The starting design is an antibody Fv set against a GrpB family protein from Vagococcus fluvialis, its loops spread over a surface of helices, strand and connecting loops. All structures here are predictions, and every verdict on binding is computed from their interfaces rather than measured.

Target: MAMKINVVPYRPEWPTLFQGEKEKLSQVINEDNLINILHIGSTSVPGLSAKPVIDMLVVVKDINQLDQDNNQIASLGYLSMGEFGIPGRRYFRKGEDNRTHQIHAFQYDNMYWIYYYNNKRIKMKLDGLSPVDYRLKMTA

Starting design: VH: QVQLQQPGAELVMPGASVKLSCKASGYTFKFHEIHWVKQRPGEGLEWIGEIWPLIDSTNDNQKFKGKATLTVDKSSSTAYMQLSSLTSEDSAVYYCARKSKPRQSSYAMDYWGQGTSVTVSS VL: DIQMTQSPSSLSASLGGKVTITCKASQDVYKYLAWYQHKPGKGPRLLIHYASRLNPGIPSRFSGSGSGRDYSFSISNLEPVDIATYYCLQNFYGPTFGAGTKLELK

Numbering is sequential along each chain, not by an antibody scheme. Binder residues carry VH or VL, and residues without a prefix are the target's.

VH W52, VH L54 and VH I55 of CDR-H2 cover a largely aromatic patch formed by Y108, W113, I114 and Y117, with VH F31 alongside. CDR-H3 reaches K22, S26, E31 and the strand at N36 and I37. The VL loops follow the helix through P15, Q19 and E23 and also meet the loop prolines P12 and P46. This design is the first incumbent, the running best on which each mutant is built and against which it is judged.

The first edit, VL Y30W, enlarges a CDR-L1 tyrosine that rests on P12 and P15. The mutant is a poorer predicted binder. The tryptophan lies against T16 instead, which suggests that the larger ring cannot keep the tyrosine's seat on the prolines.

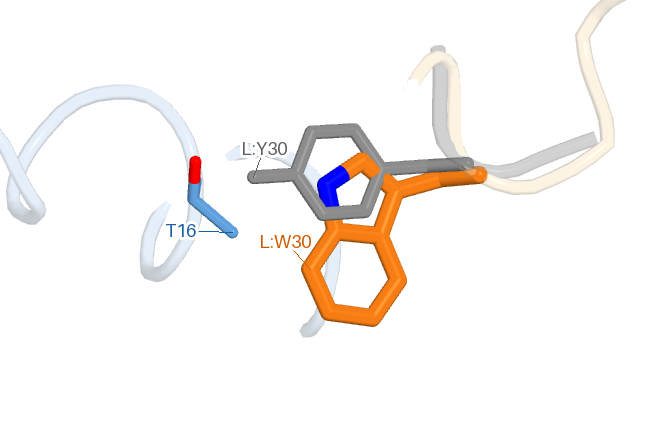
VL Y30W near T16, with the old binder laid onto the new pose, the old side chain in gray, the new one in orange and target residues in blue. Each close-up shows one of several predicted models, with close polar atoms joined by dashes; some don't hold up in repeat predictions, and the text doesn't count them.

VL R53N replaces the CDR-L2 arginine that forms a salt bridge with E23. Predicted binding is essentially unchanged, and the incumbent stays. The short, neutral asparagine finds no lasting partner and the pose shifts. The arginine's bridge may be worth little overall, as is common for charge pairs that compete with water.

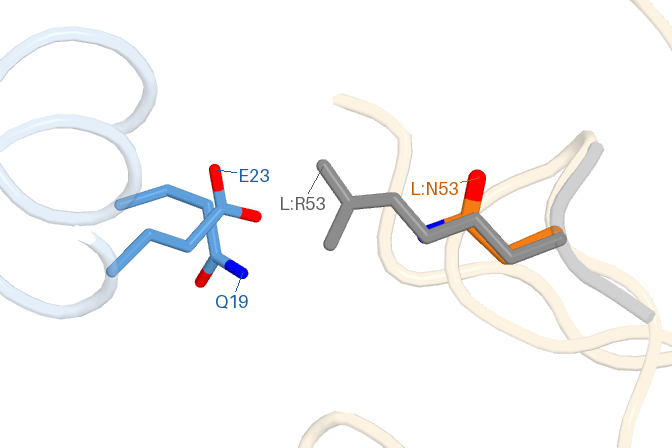
VL R53N with target Q19 and E23.

In CDR-H3, VH S106H puts a ring in place of a serine that only grazes Q19. The edit is predicted to be harmful. The histidine gains a hydrogen bond to E23, so the contacts alone do not explain the loss.

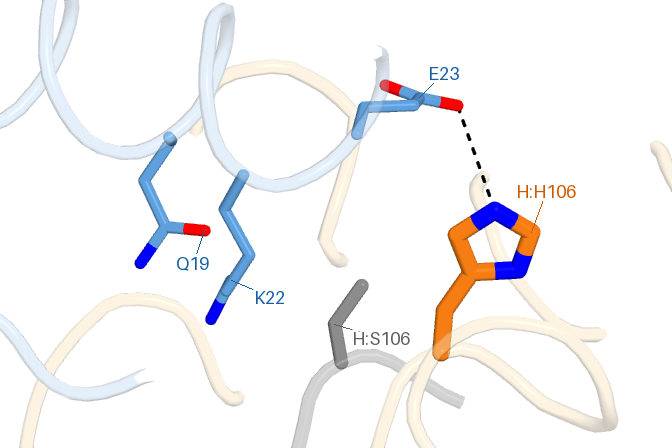
VH S106H with target Q19, K22 and E23.

VL F92Y adds a hydroxyl to the CDR-L3 phenylalanine lying against P15 and P46. Predicted binding is reduced. The tyrosine keeps P15 but trades P46 for Q19. Proline rings offer a nonpolar face to an aromatic side chain, and a polar tip probably suits this spot less well.

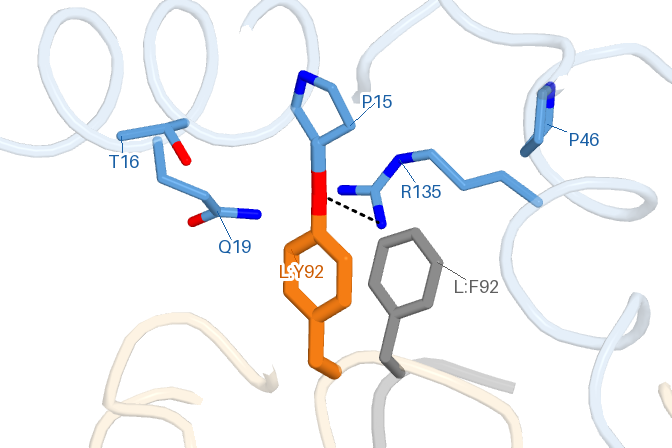
VL F92Y among target P15, T16, Q19, P46 and R135.

VH T58S removes a methyl group from a CDR-H2 threonine that has no consistent contact with the target. The edit is predicted to be harmless, but brings no clear gain and is not kept. The serine is just as uninvolved, so the methyl seems to matter little.

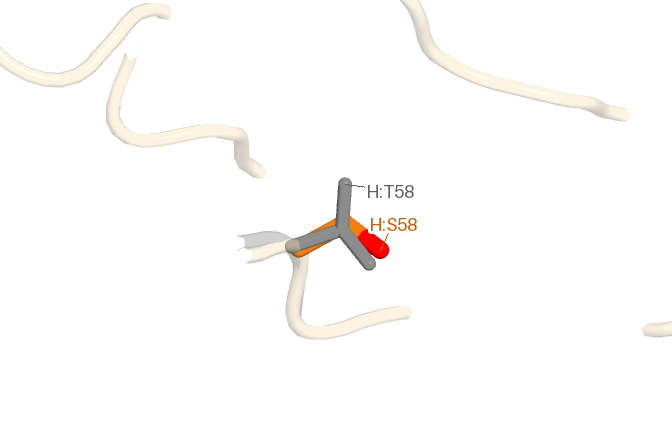
VH T58S, with no target residue near enough to draw.

VH T58E gives the same unengaged position a longer, negatively charged side chain. Predicted binding stays about level, and the threonine remains. The glutamate also finds no partner, consistent with a position outside the working interface.

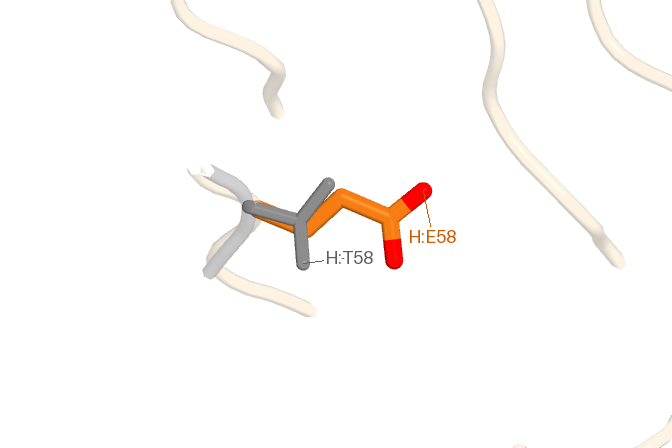
VH T58E, with no target residue within drawing range.

The next mutant combines VH I55W with VL Y32F. The CDR-H2 isoleucine nestles against W113, I114 and Y117, while the CDR-L1 tyrosine lies on Q19 and hydrogen-bonds to it. Predicted binding is sharply reduced. The Fv can no longer be placed reliably, so there are no new contacts to read. The tryptophan may crowd the helix, and phenylalanine lacks the hydrogen-bonding hydroxyl, but this mutant cannot separate the two effects.

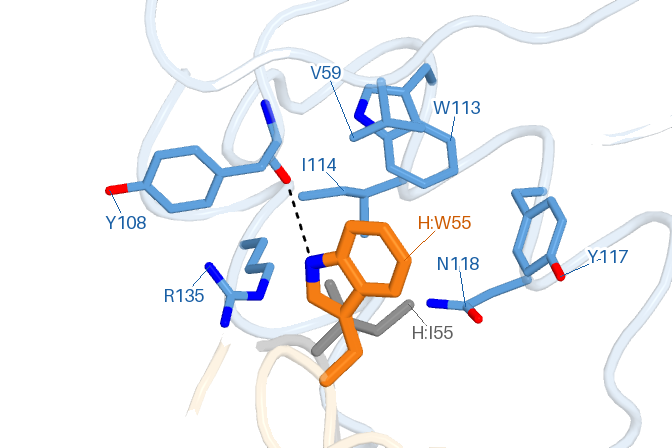
VH I55W with target residues including Y108, W113, I114 and Y117.

VH F31Q puts a polar amide in CDR-H1, where the phenylalanine contacts I35, K61 and Y108. This gives a poorer predicted binder. The glutamine holds only I35, and in the shifted pose VH S57 meets Y117 while VL Y32 stops packing against Q19. The broad ring probably helps position the Fv by spanning the strand and neighbouring loops.

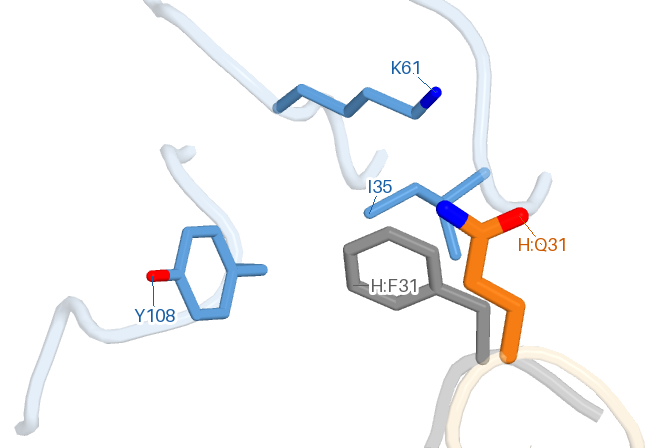
VH F31Q with target I35, K61 and Y108.

VH L54F enlarges the CDR-H2 leucine that sits against Y108 and W113. The change is predicted to be harmful. The phenylalanine keeps both partners and adds D109 and I114, and VH K30 gains a hydrogen bond to Y108. These contacts do not account for the outcome, and they show that touching more of the target need not mean fitting it better.

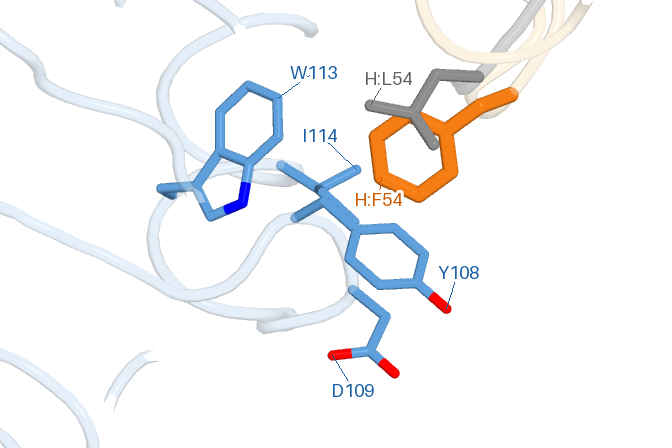
VH L54F with target Y108, D109, W113 and I114.

VH I55F, made alone, sets an aromatic ring where the isoleucine meets W113, I114 and Y117. The mutant is a far poorer predicted binder, and no trustworthy pose emerges. Since phenylalanine is also hydrophobic, the site appears to need the compact, branched shape of isoleucine. Bulk here could likewise have been enough to undo the earlier tryptophan mutant.

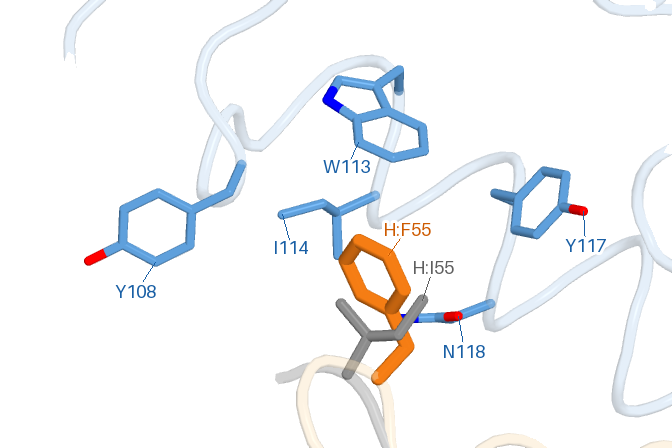
VH I55F with target Y108, W113, I114, Y117 and N118.

VL R53K exchanges the arginine paired with E23 for another positive residue. Predicted binding is improved, and this mutant becomes the incumbent. The lysine keeps the salt bridge, VH P102 gains contact with L34, and VL Y32 loses its packing on Q19. Asparagine gave up the bridge at no evident cost, so charge alone is an unlikely explanation. The slimmer lysine may pair with E23 while letting the other loops settle more comfortably.

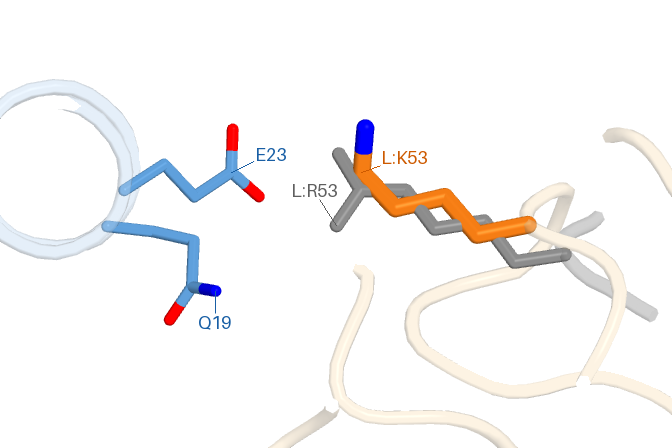
VL R53K with target Q19 and E23.

On that background, VH R103Y is paired with VL Y50K. The CDR-H3 arginine hydrogen-bonds to the S26 backbone, lies along S26, Q27 and E31, and forms a salt bridge with E31. The CDR-L2 tyrosine rests on Q19. Together the edits are predicted to be very harmful.

VH Y103 retains only packing against E31, and VL K50 leaves Q19 for a salt bridge with E23. The pose moves: VH W52 loses Y117 and meets V59, VH P102 leaves L34 and I35 for S26, and VH E33 hydrogen-bonds to N36. The new contacts apparently fail to make up for the displaced hydrophobic packing, though neither edit can be blamed alone.

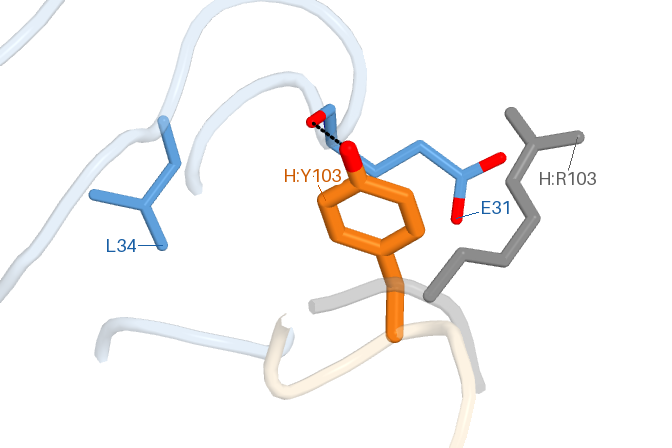
VH R103Y near target E31 and L34, with the old binder laid onto the new pose.

VH R103Q and VH Y107N come together in CDR-H3. The arginine engages S26, Q27 and E31 as before. The tyrosine, which touched K22, N36 and I37 in the starting design, has no persistent contact in the incumbent. The mutant is a better predicted binder, and both edits are carried forward alongside VL R53K.

VH Q103 lies against E31 and hydrogen-bonds to its backbone, while VH N107 just brushes K22. A salt bridge to E31 is evidently dispensable here. The gain could come from the amide's fit, from shedding an idle aromatic ring, or from both.

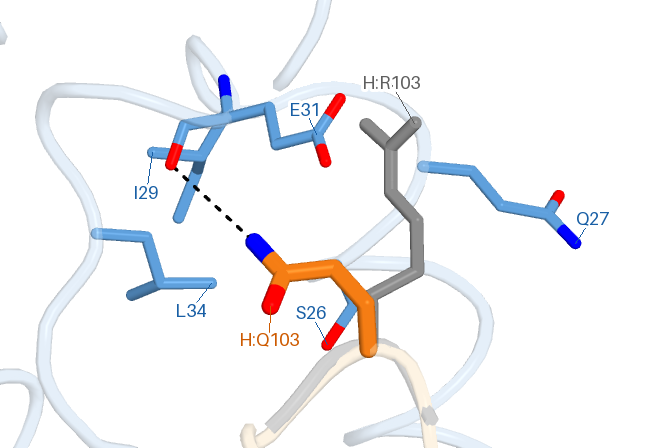
VH R103Q with target S26, Q27, I29, E31 and L34.

VH I55E introduces a charge where the isoleucine lies on W113, I114 and Y117. Predicted binding is greatly reduced. The glutamate merely skims Y108, and as the pose shifts, VH W52 loses L38 and Y117 and VH L54 loses W113. A carboxylate is costly to bury among nonpolar groups, and it seems to draw its neighbours off the patch. Taken with the aromatic edits, this points to a need for both nonpolar character and the proper shape.

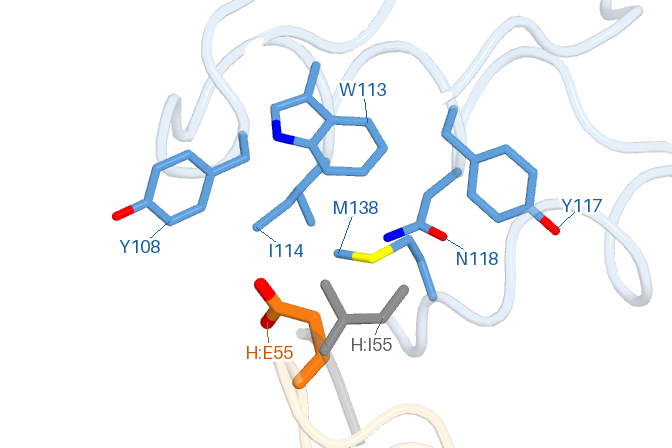
VH I55E with target residues including Y108, W113, I114 and Y117.

VH S105G and VL F92L each shrink a side chain. In the incumbent, the CDR-H3 serine hydrogen-bonds to Q19 and the phenylalanine contacts P15, P46 and M124. The pair is predicted to be harmful. The glycine makes only glancing contact with E23, as does the leucine with P15. VH W52 also loses Y117, and VL Y32 loses its hydrogen bond to Q19. Lost bonds to Q19 and thinner packing on the prolines are both plausible causes.

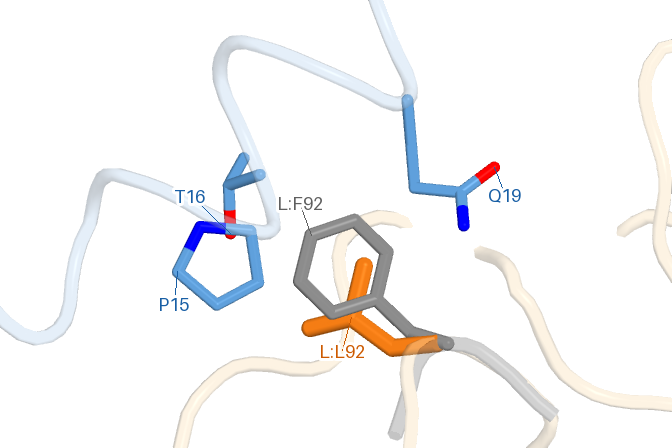
VL F92L near target P15, T16 and Q19, with the old binder laid onto the new pose.

VH S57Q and VH P102Y each enlarge a side chain. The CDR-H2 serine sits at the fringe of Y117 and N118, and the CDR-H3 proline lies over L34, I35 and N36. The result is a poorer predicted binder. VH Q57 packs against Y117 and hydrogen-bonds to N118, while VH Y102 keeps the proline's partners and bonds to the E31 backbone. However, the pose shifts and VH Q103 no longer packs against E31. Losing the rigid proline may unsettle the loop, but its part cannot be separated from that of the other edit.

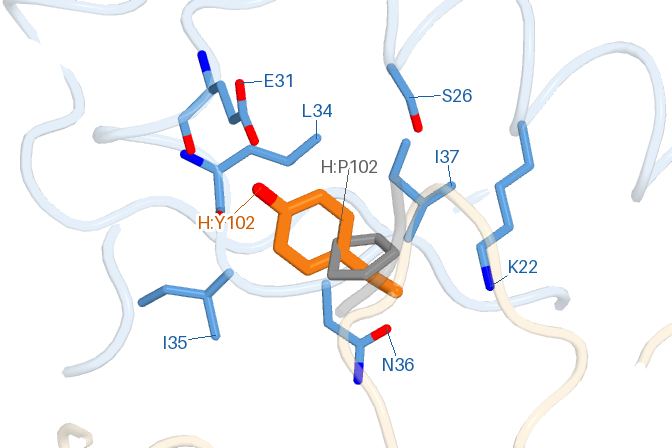
VH P102Y with target residues including E31, L34, I35 and N36.

VL F92W places a larger ring where the phenylalanine meets P15, P46 and M124. Predicted binding is strongly reduced. Like tyrosine before it, the tryptophan lies on P15 and Q19 and misses P46. Elsewhere, VH W52 loses Y117, VH P102 trades L34 for K22, the VH I55 backbone bonds to N118, and VH K101 comes close to the similarly charged K61. A poor local fit appears to spread across the interface.

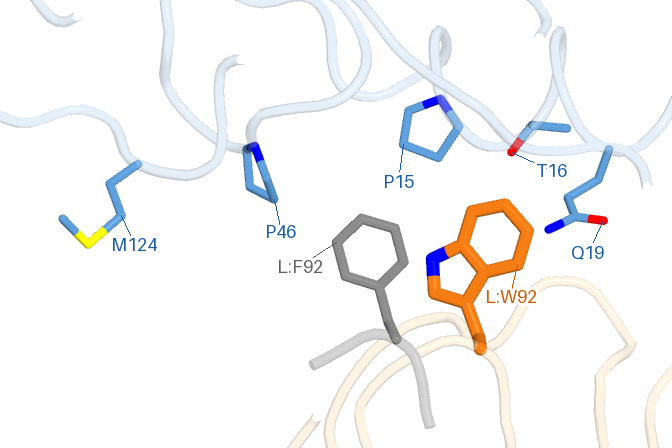
VL F92W with target P15, T16, Q19, P46 and M124.

The best design overall is the incumbent carrying VL R53K, VH R103Q and VH Y107N. It is a far better predicted binder than the starting design, and its interface is modelled with confidence.

Final design: VH: QVQLQQPGAELVMPGASVKLSCKASGYTFKFHEIHWVKQRPGEGLEWIGEIWPLIDSTNDNQKFKGKATLTVDKSSSTAYMQLSSLTSEDSAVYYCARKSKPQQSSNAMDYWGQGTSVTVSS VL: DIQMTQSPSSLSASLGGKVTITCKASQDVYKYLAWYQHKPGKGPRLLIHYASKLNPGIPSRFSGSGSGRDYSFSISNLEPVDIATYYCLQNFYGPTFGAGTKLELK

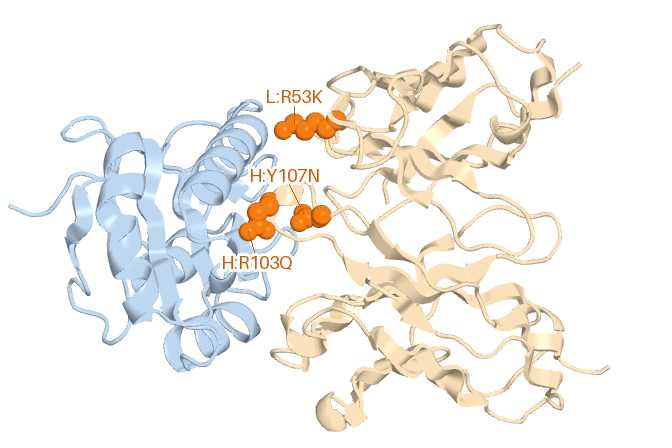
The whole final complex, with the target in pale blue, the binder in pale orange and side chains that differ from the start as orange spheres.

Against this target, the predictions favor closely sized hydrophobic contacts on both chains. In VH, isoleucine at 55 and leucine at 54 fit the patch of Y108, W113, I114 and Y117, supported by VH W52 and by the ring of VH F31 across I35, K61 and Y108. In VL, phenylalanine at 92 and tyrosine at 30 suit the surface of P12, P15, P46 and M124, joined by VL Y93, which is never varied.

Among the polar contacts, the favored design has lysine at VL 53 for E23, and hydroxyls at VH S105 and VL Y32 for Q19, on which VL Y50 also rests. Its CDR-H3 keeps proline at VH 102 over L34 to N36, with glutamine at VH 103 for the E31 backbone and a small amide at VH 107. Apart from the lysine, these preferences rest on paired edits and are less certain. VH 58 tolerates both serine and glutamate.

The predictions disfavor aromatic bulk or negative charge at VH 55, larger rings at VL 30 and VL 92, a hydroxyl on the VL 92 ring, phenylalanine at VH 54, histidine at VH 106 and a polar amide at VH 31. An added hydrogen bond or salt bridge is not enough to improve predicted binding, particularly when it comes at the cost of existing hydrophobic packing.